# Designing a minibinder against a MarR family regulator

The target was a MarR family winged helix-turn-helix transcriptional regulator from Actinomycetes.

Target sequence: MRQALLTVVVALPAALDRQLQQTSSVSNFAYGVLTRLSMADEHTMRLSDLARDCDSTQPRLSKVMDRFEARDRVGRRPGPDDGRYTLATLADTGRQKLAEATPEHVAQVKRLVFDPLTAAQRRHLGTSLTRIAATVRQEFER

Starting binder: SEFEKELKKAFKNFKEVHPKYPKMVEFVEKNMEEFLKSGEAEKYPGSPKELLIELMYEAGENGYFNR

Every structure and binding outcome described here was computed rather than measured.

## Binder loops and helix ends

Modeling suggested that, upon Y44F, the binder retained its affinity for the target. Loop residue Y44 had only grazed target T130, and phenylalanine made no lasting contact, so the tyrosine hydroxyl seemed dispensable. The starting design was kept.

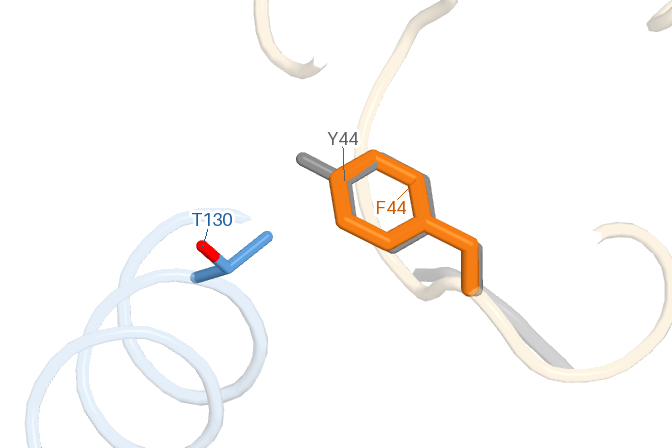
Y44F beside target T130, with the old side chain in gray, the new one in orange and target residues in blue. Throughout, dashed lines are the polar contacts of just the one model drawn; the description keeps to bonds found in a majority of the models.

When G60V was introduced, what the model showed was far looser binding. G60, in helix 3, had lain lightly against target V106 and K110, and the mutant could not be placed with confidence. Glycine lets helices approach closely, and a branched valine probably did not fit.

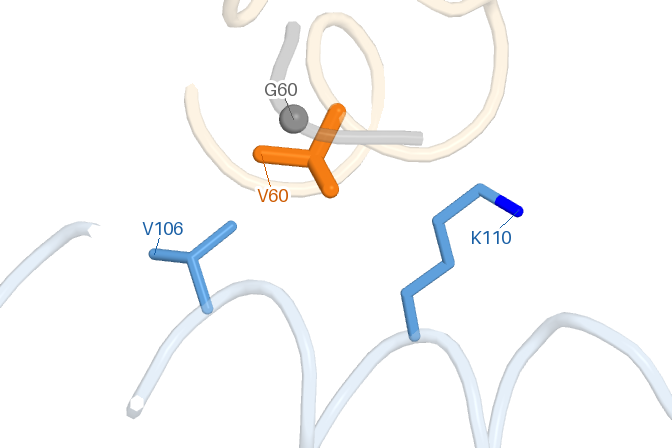
G60V with target V106 and K110.

E16D was evaluated next, and the resulting binder was predicted to be about as tight as the best design so far. In helix 1, E16 had hydrogen-bonded to target H43 and, through a backbone bond, to R95. The shorter aspartate merely brushed H43, suggesting that these bonds contributed little. It was not adopted.

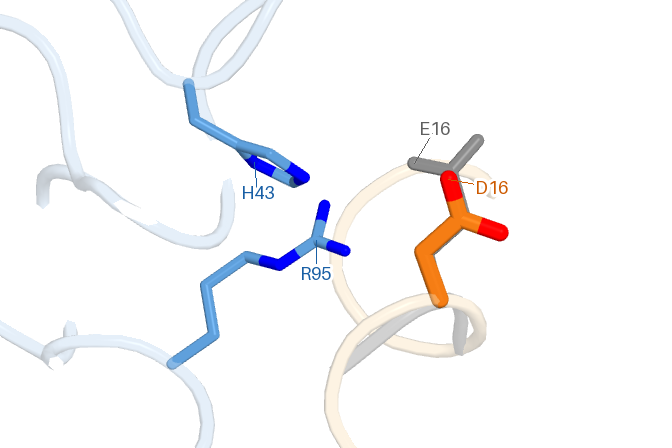
E16D with target H43 and R95.

Engineered into the best design so far, F65T preserved predicted binding. The F65 ring, in a loop, had rested on target T102, P103 and V106, whereas threonine held no steady contact. Binder Y64 now met target T102 and binder E58 met F114, perhaps compensating, while binder E61 left target F114 and R122 for A107. The mutation was set aside.

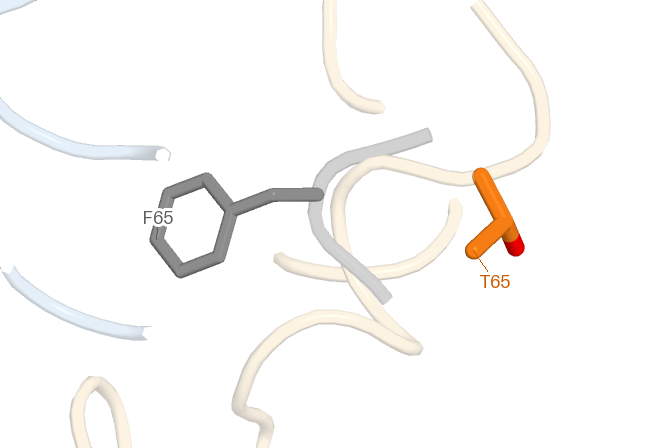
F65T, with the old binder laid onto the new pose and no target residue close enough to draw.

With E61K, the model indicated, the binder might well bind just as before. E61, in helix 3, had touched target F114 and formed a salt bridge with R122. Lysine lay against K110, F114 and R122, bringing like charges together, while binder Y21 gained a hydrogen bond to the target's A99 backbone. Tolerance of this charge reversal suggested that the salt bridge was worth little. The starting design remained the best so far.

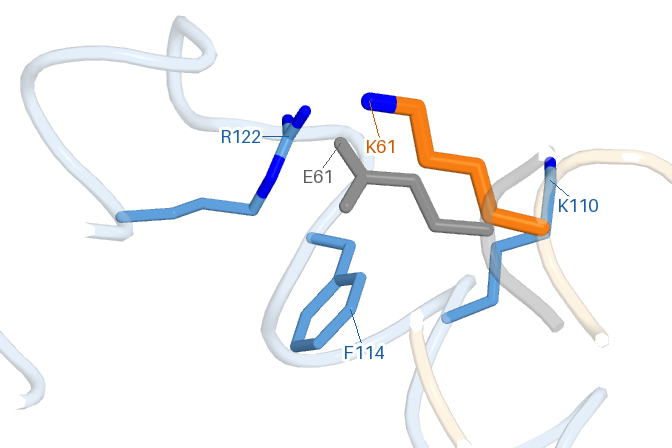
E61K with target K110, F114 and R122.

## The faces of helices 1 and 3 and neighboring loops

Modeling suggested that, upon Y44F+P45E+Y57R, the binder lost affinity. No reliable pose emerged. Binder P45 had packed against target T130 and R131, while Y57, in helix 3, had hydrogen-bonded to H105 and covered V106, V109 and F114. Arginine would suit that nonpolar patch poorly. Y44F alone had been tolerated, casting suspicion on the other mutations without separating them.

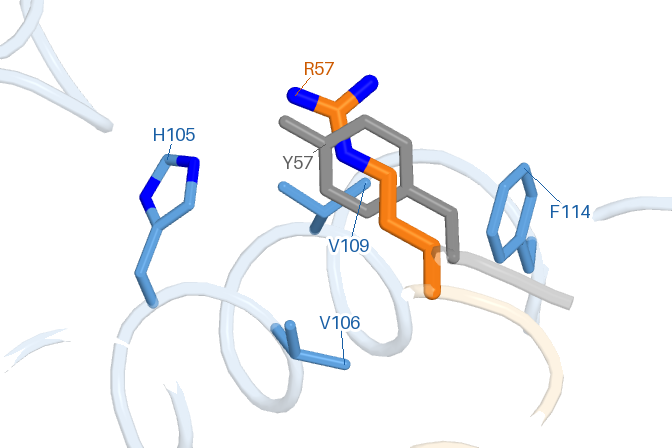
Y57R with target H105, V106, V109 and F114.

When N13F+H18Q+I53Q was introduced, the prediction was looser binding, with an uncertain placement. Binder N13 had hydrogen-bonded to the backbone of target M39 and A40, which a phenylalanine side chain cannot do. Binder H18 had leaned on T102, and I53 on T35, R36 and M39. Any of these substitutions could have contributed.

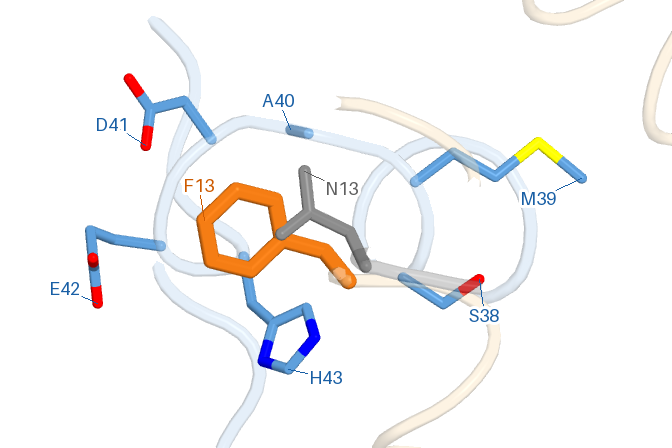
N13F with target S38, M39, A40, D41, E42 and H43.

V17H+G60Y+E61I was then evaluated, and the result was modeled as a far looser binder than the best design so far. It had no convincing pose. Binder V17 had nestled against target S38, R95 and L98, where histidine would be bulkier and more polar. Isoleucine removed binder E61's salt bridge. Crowding by tyrosine at position 60 would agree with G60V, although this mutant did not isolate it.

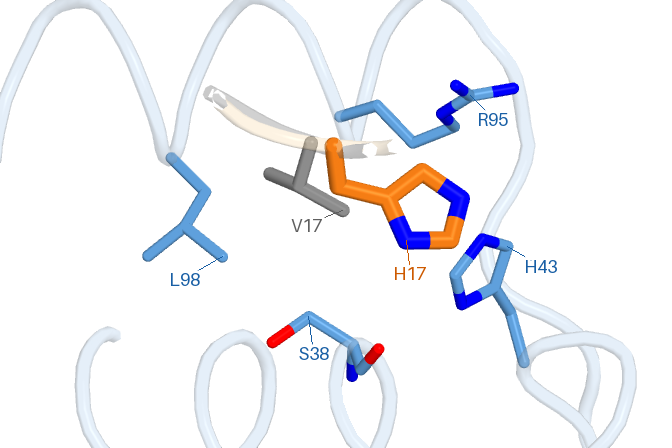
V17H with target S38, H43, R95 and L98, the mutant being laid onto the earlier design's pose.

Engineered into the best design so far, G46A+E50S+I53E left computed binding about the same. Loop position 46 still only skimmed target T130. In helix 3, position 50 traded a salt bridge with target R137 for a hydrogen bond to R36. Binder E53 kept the T35 contact, lost M39 and formed a salt bridge with R36. New polar interactions may have offset the losses, but the combination was not retained.

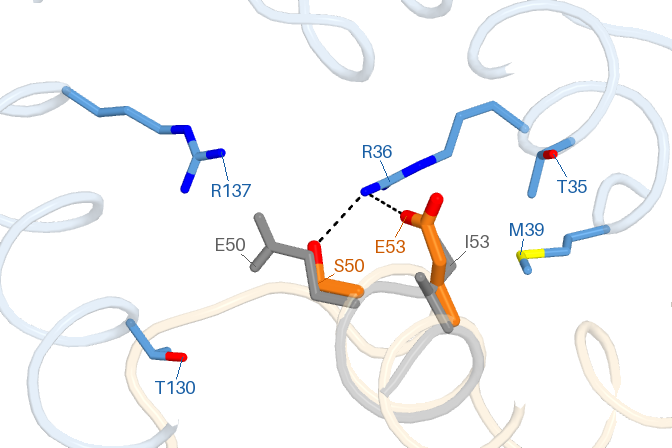
I53E and E50S with target T35, R36, M39, T130 and R137.

With K49A, the prediction was that the binder might well bind as avidly as before. K49, in helix 3, had lain across target M39 and paired with target D53, whereas alanine hardly reached R36 and M39. Another salt bridge thus appeared optional, perhaps because water competes well for exposed charges. Lysine stayed.

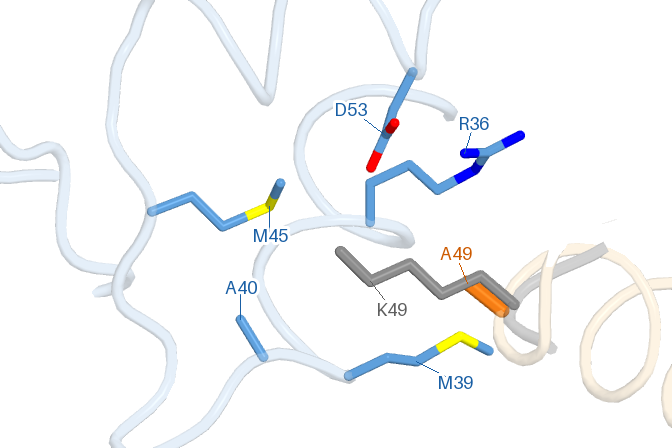
K49A with target R36, M39, A40, M45 and D53.

Modeling suggested that, upon F14L+E16Y+I53V, affinity fell. The complex could not be predicted reliably. Binder F14 and I53 had both pressed on target M39, so shrinking them together may have loosened the packing around it. Tyrosine also replaced the binder glutamate that had bonded to target H43, leaving the cause unresolved.

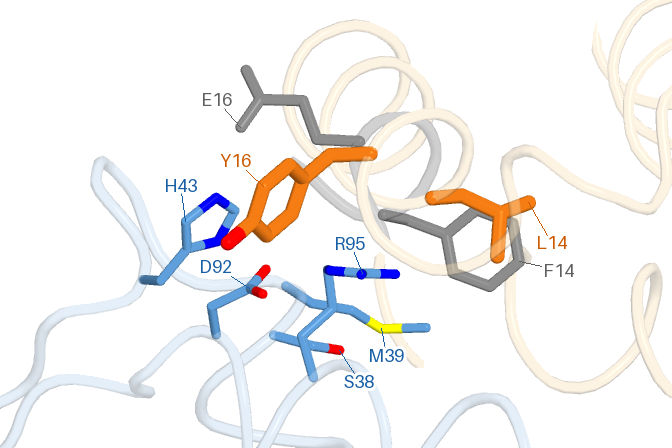
E16Y and F14L with target S38, M39, H43, D92 and R95.

## Along the target surface from A99 to F114

When E61A was introduced, what the model showed was far tighter binding. Alanine gave up the salt bridge to target R122 and sat against K110 and F114. Binder E58 also reached target F114, and binder K49 reached R36. Since lysine had brought no gain, removing the negative charge seemed insufficient; a small, helix-favoring side chain probably fitted better than either long one. This became the best design so far.

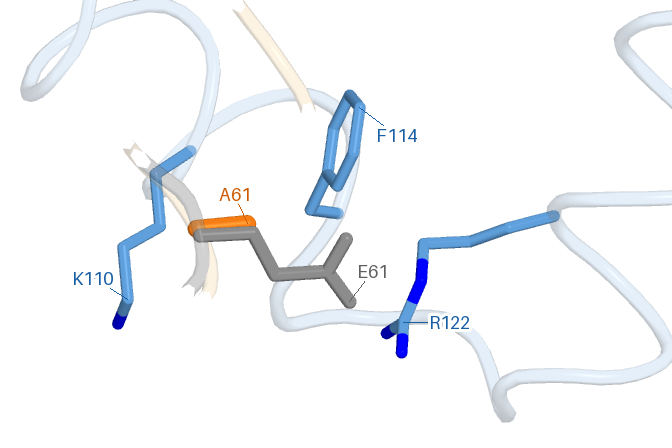
E61A with target K110, F114 and R122.

H18F was evaluated on that background, and the resulting binder was predicted to be tighter still. The loop histidine had contacted target T102, while phenylalanine spanned both A99 and T102. Binder V17 also gained target A99, although binder K49 lost R36 and Y57 lost F114. A nonpolar side chain plausibly suited the methyl groups of A99 and T102. H18F was carried forward with E61A.

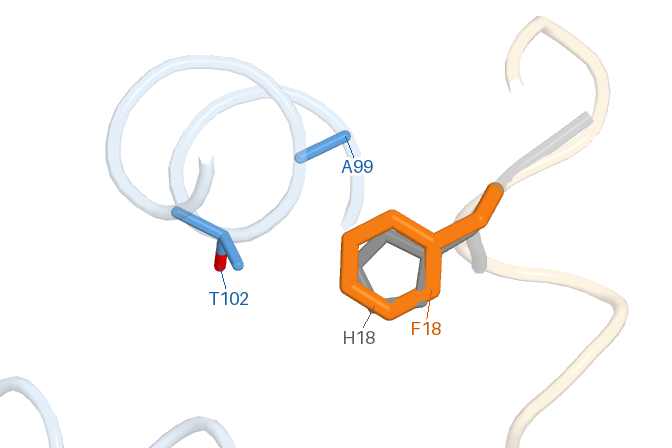
H18F with target A99 and T102.

Engineered into this design, E50R+M56D+Y57R greatly loosened predicted binding. No dependable pose remained. All lay in helix 3: position 50 lost the acid that paired with target R137, aspartate replaced the methionine resting on T102, and arginine replaced the ring covering H105, V106 and V109. Charge repulsion and buried charges were plausible causes. Y57R had now appeared in two weakened mutants, but never alone.

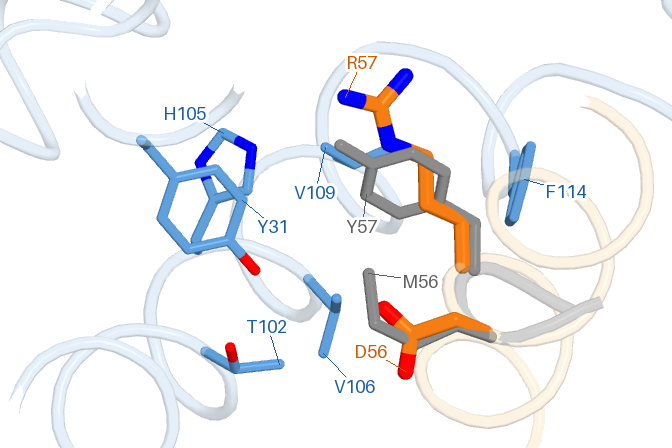
Y57R and M56D with target Y31, T102, H105, V106, V109 and F114.

## Binder loops and adjoining helices

With K43T, the binder might well bind just as before, according to the model. The loop lysine had made no persistent contact, and threonine only grazed target R131, so little changed at the interface. It was not taken up.

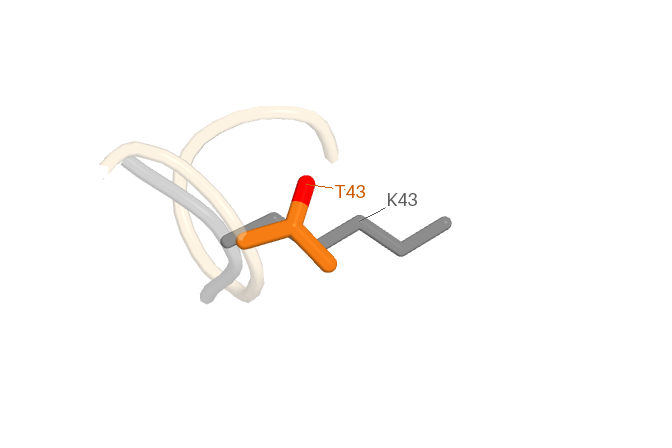
K43T, with no target residue close enough to draw.

Modeling suggested that, upon F18M, the binder retained its affinity. Methionine covered target A99 and T102, as phenylalanine had, and also reached L98. Binder F14 and Y21 gained hydrogen bonds to the backbone of target S38 and A99, respectively, without a clear benefit. Position 18 therefore seemed to favor nonpolar bulk, aromatic or not. Phenylalanine was kept.

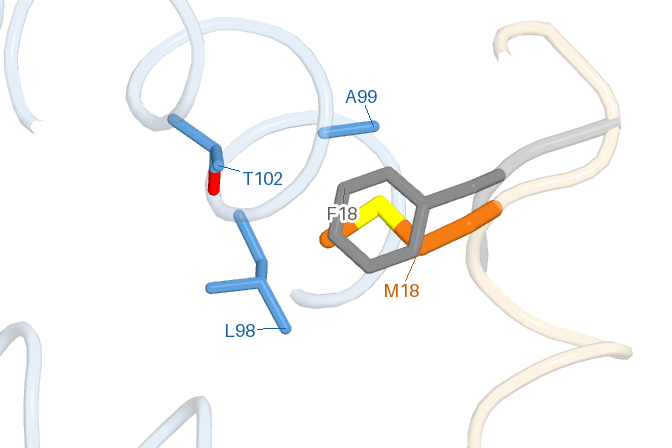
F18M with target L98, A99 and T102.

When P19E+V25L+E50D was introduced, the prediction was tighter binding. Loop position 19 and helix 2 position 25 had no steady target contact before or after. Binder E50 had paired with target R137, whereas D50 bridged both R36 and R137. Binder F18 also reached target L98, and binder F14 formed a backbone hydrogen bond with S38. The added salt bridge may have helped, but so might changes within the binder's fold. The mutations were carried forward together.

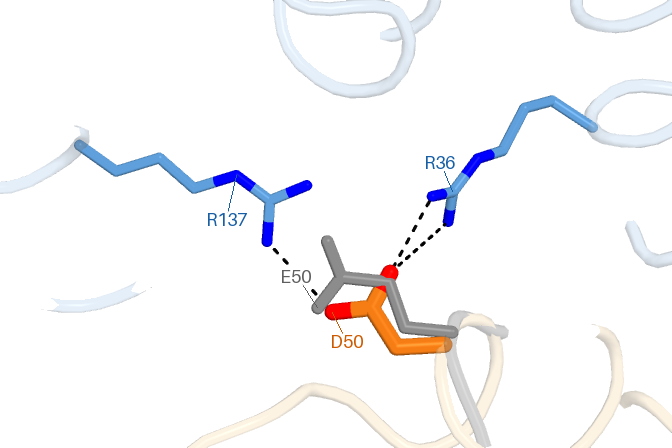
E50D with target R36 and R137.

## What the target wants

The best design overall carried H18F+P19E+V25L+E50D+E61A. It had a confidently modeled interface and was predicted to bind far better than the starting design.

Final binder: SEFEKELKKAFKNFKEVFEKYPKMLEFVEKNMEEFLKSGEAEKYPGSPKDLLIELMYEAGANGYFNR

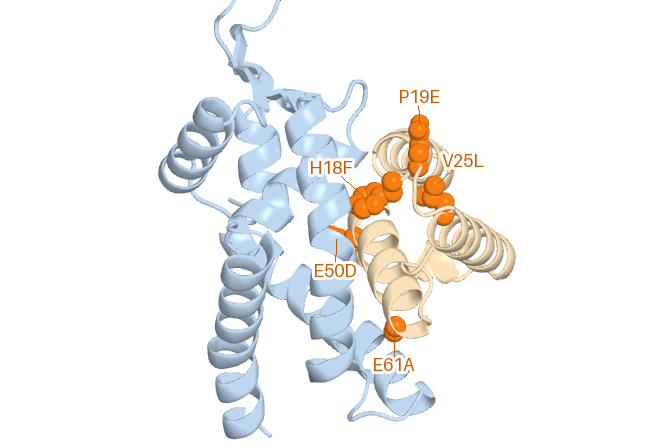
The final complex, with the target in pale blue, the binder in pale orange and side chains that differ from the start as orange spheres.

The predictions favored a largely nonpolar interface with close-fitting small residues. The clearest single-mutation evidence supported glycine at binder position 60, alanine at 61 against target K110 and F114, and phenylalanine or methionine at 18 against L98, A99 and T102.

Other preferences rested on modeled contacts and combined mutations. Binder F14, L52 and I53 surrounded target M39, although glutamate at 53 was tolerated in one combination. Binder V17 met target L98, M56 met T102, P45 met T130 and R131, and Y57 covered H105, V106 and V109. Among polar residues, the models favored keeping binder N13 against the target's M39 and A40 backbone, and aspartate at 50 between target R36 and R137. Binder positions 16, 43, 44, 49 and 65 each tolerated a substitution.

The predictions argued most directly against bulk at binder position 60 and long charged side chains at 61. More tentatively, they disfavored charges at 56 and 57, arginine at 50, and shrinking the side chains around target M39 together.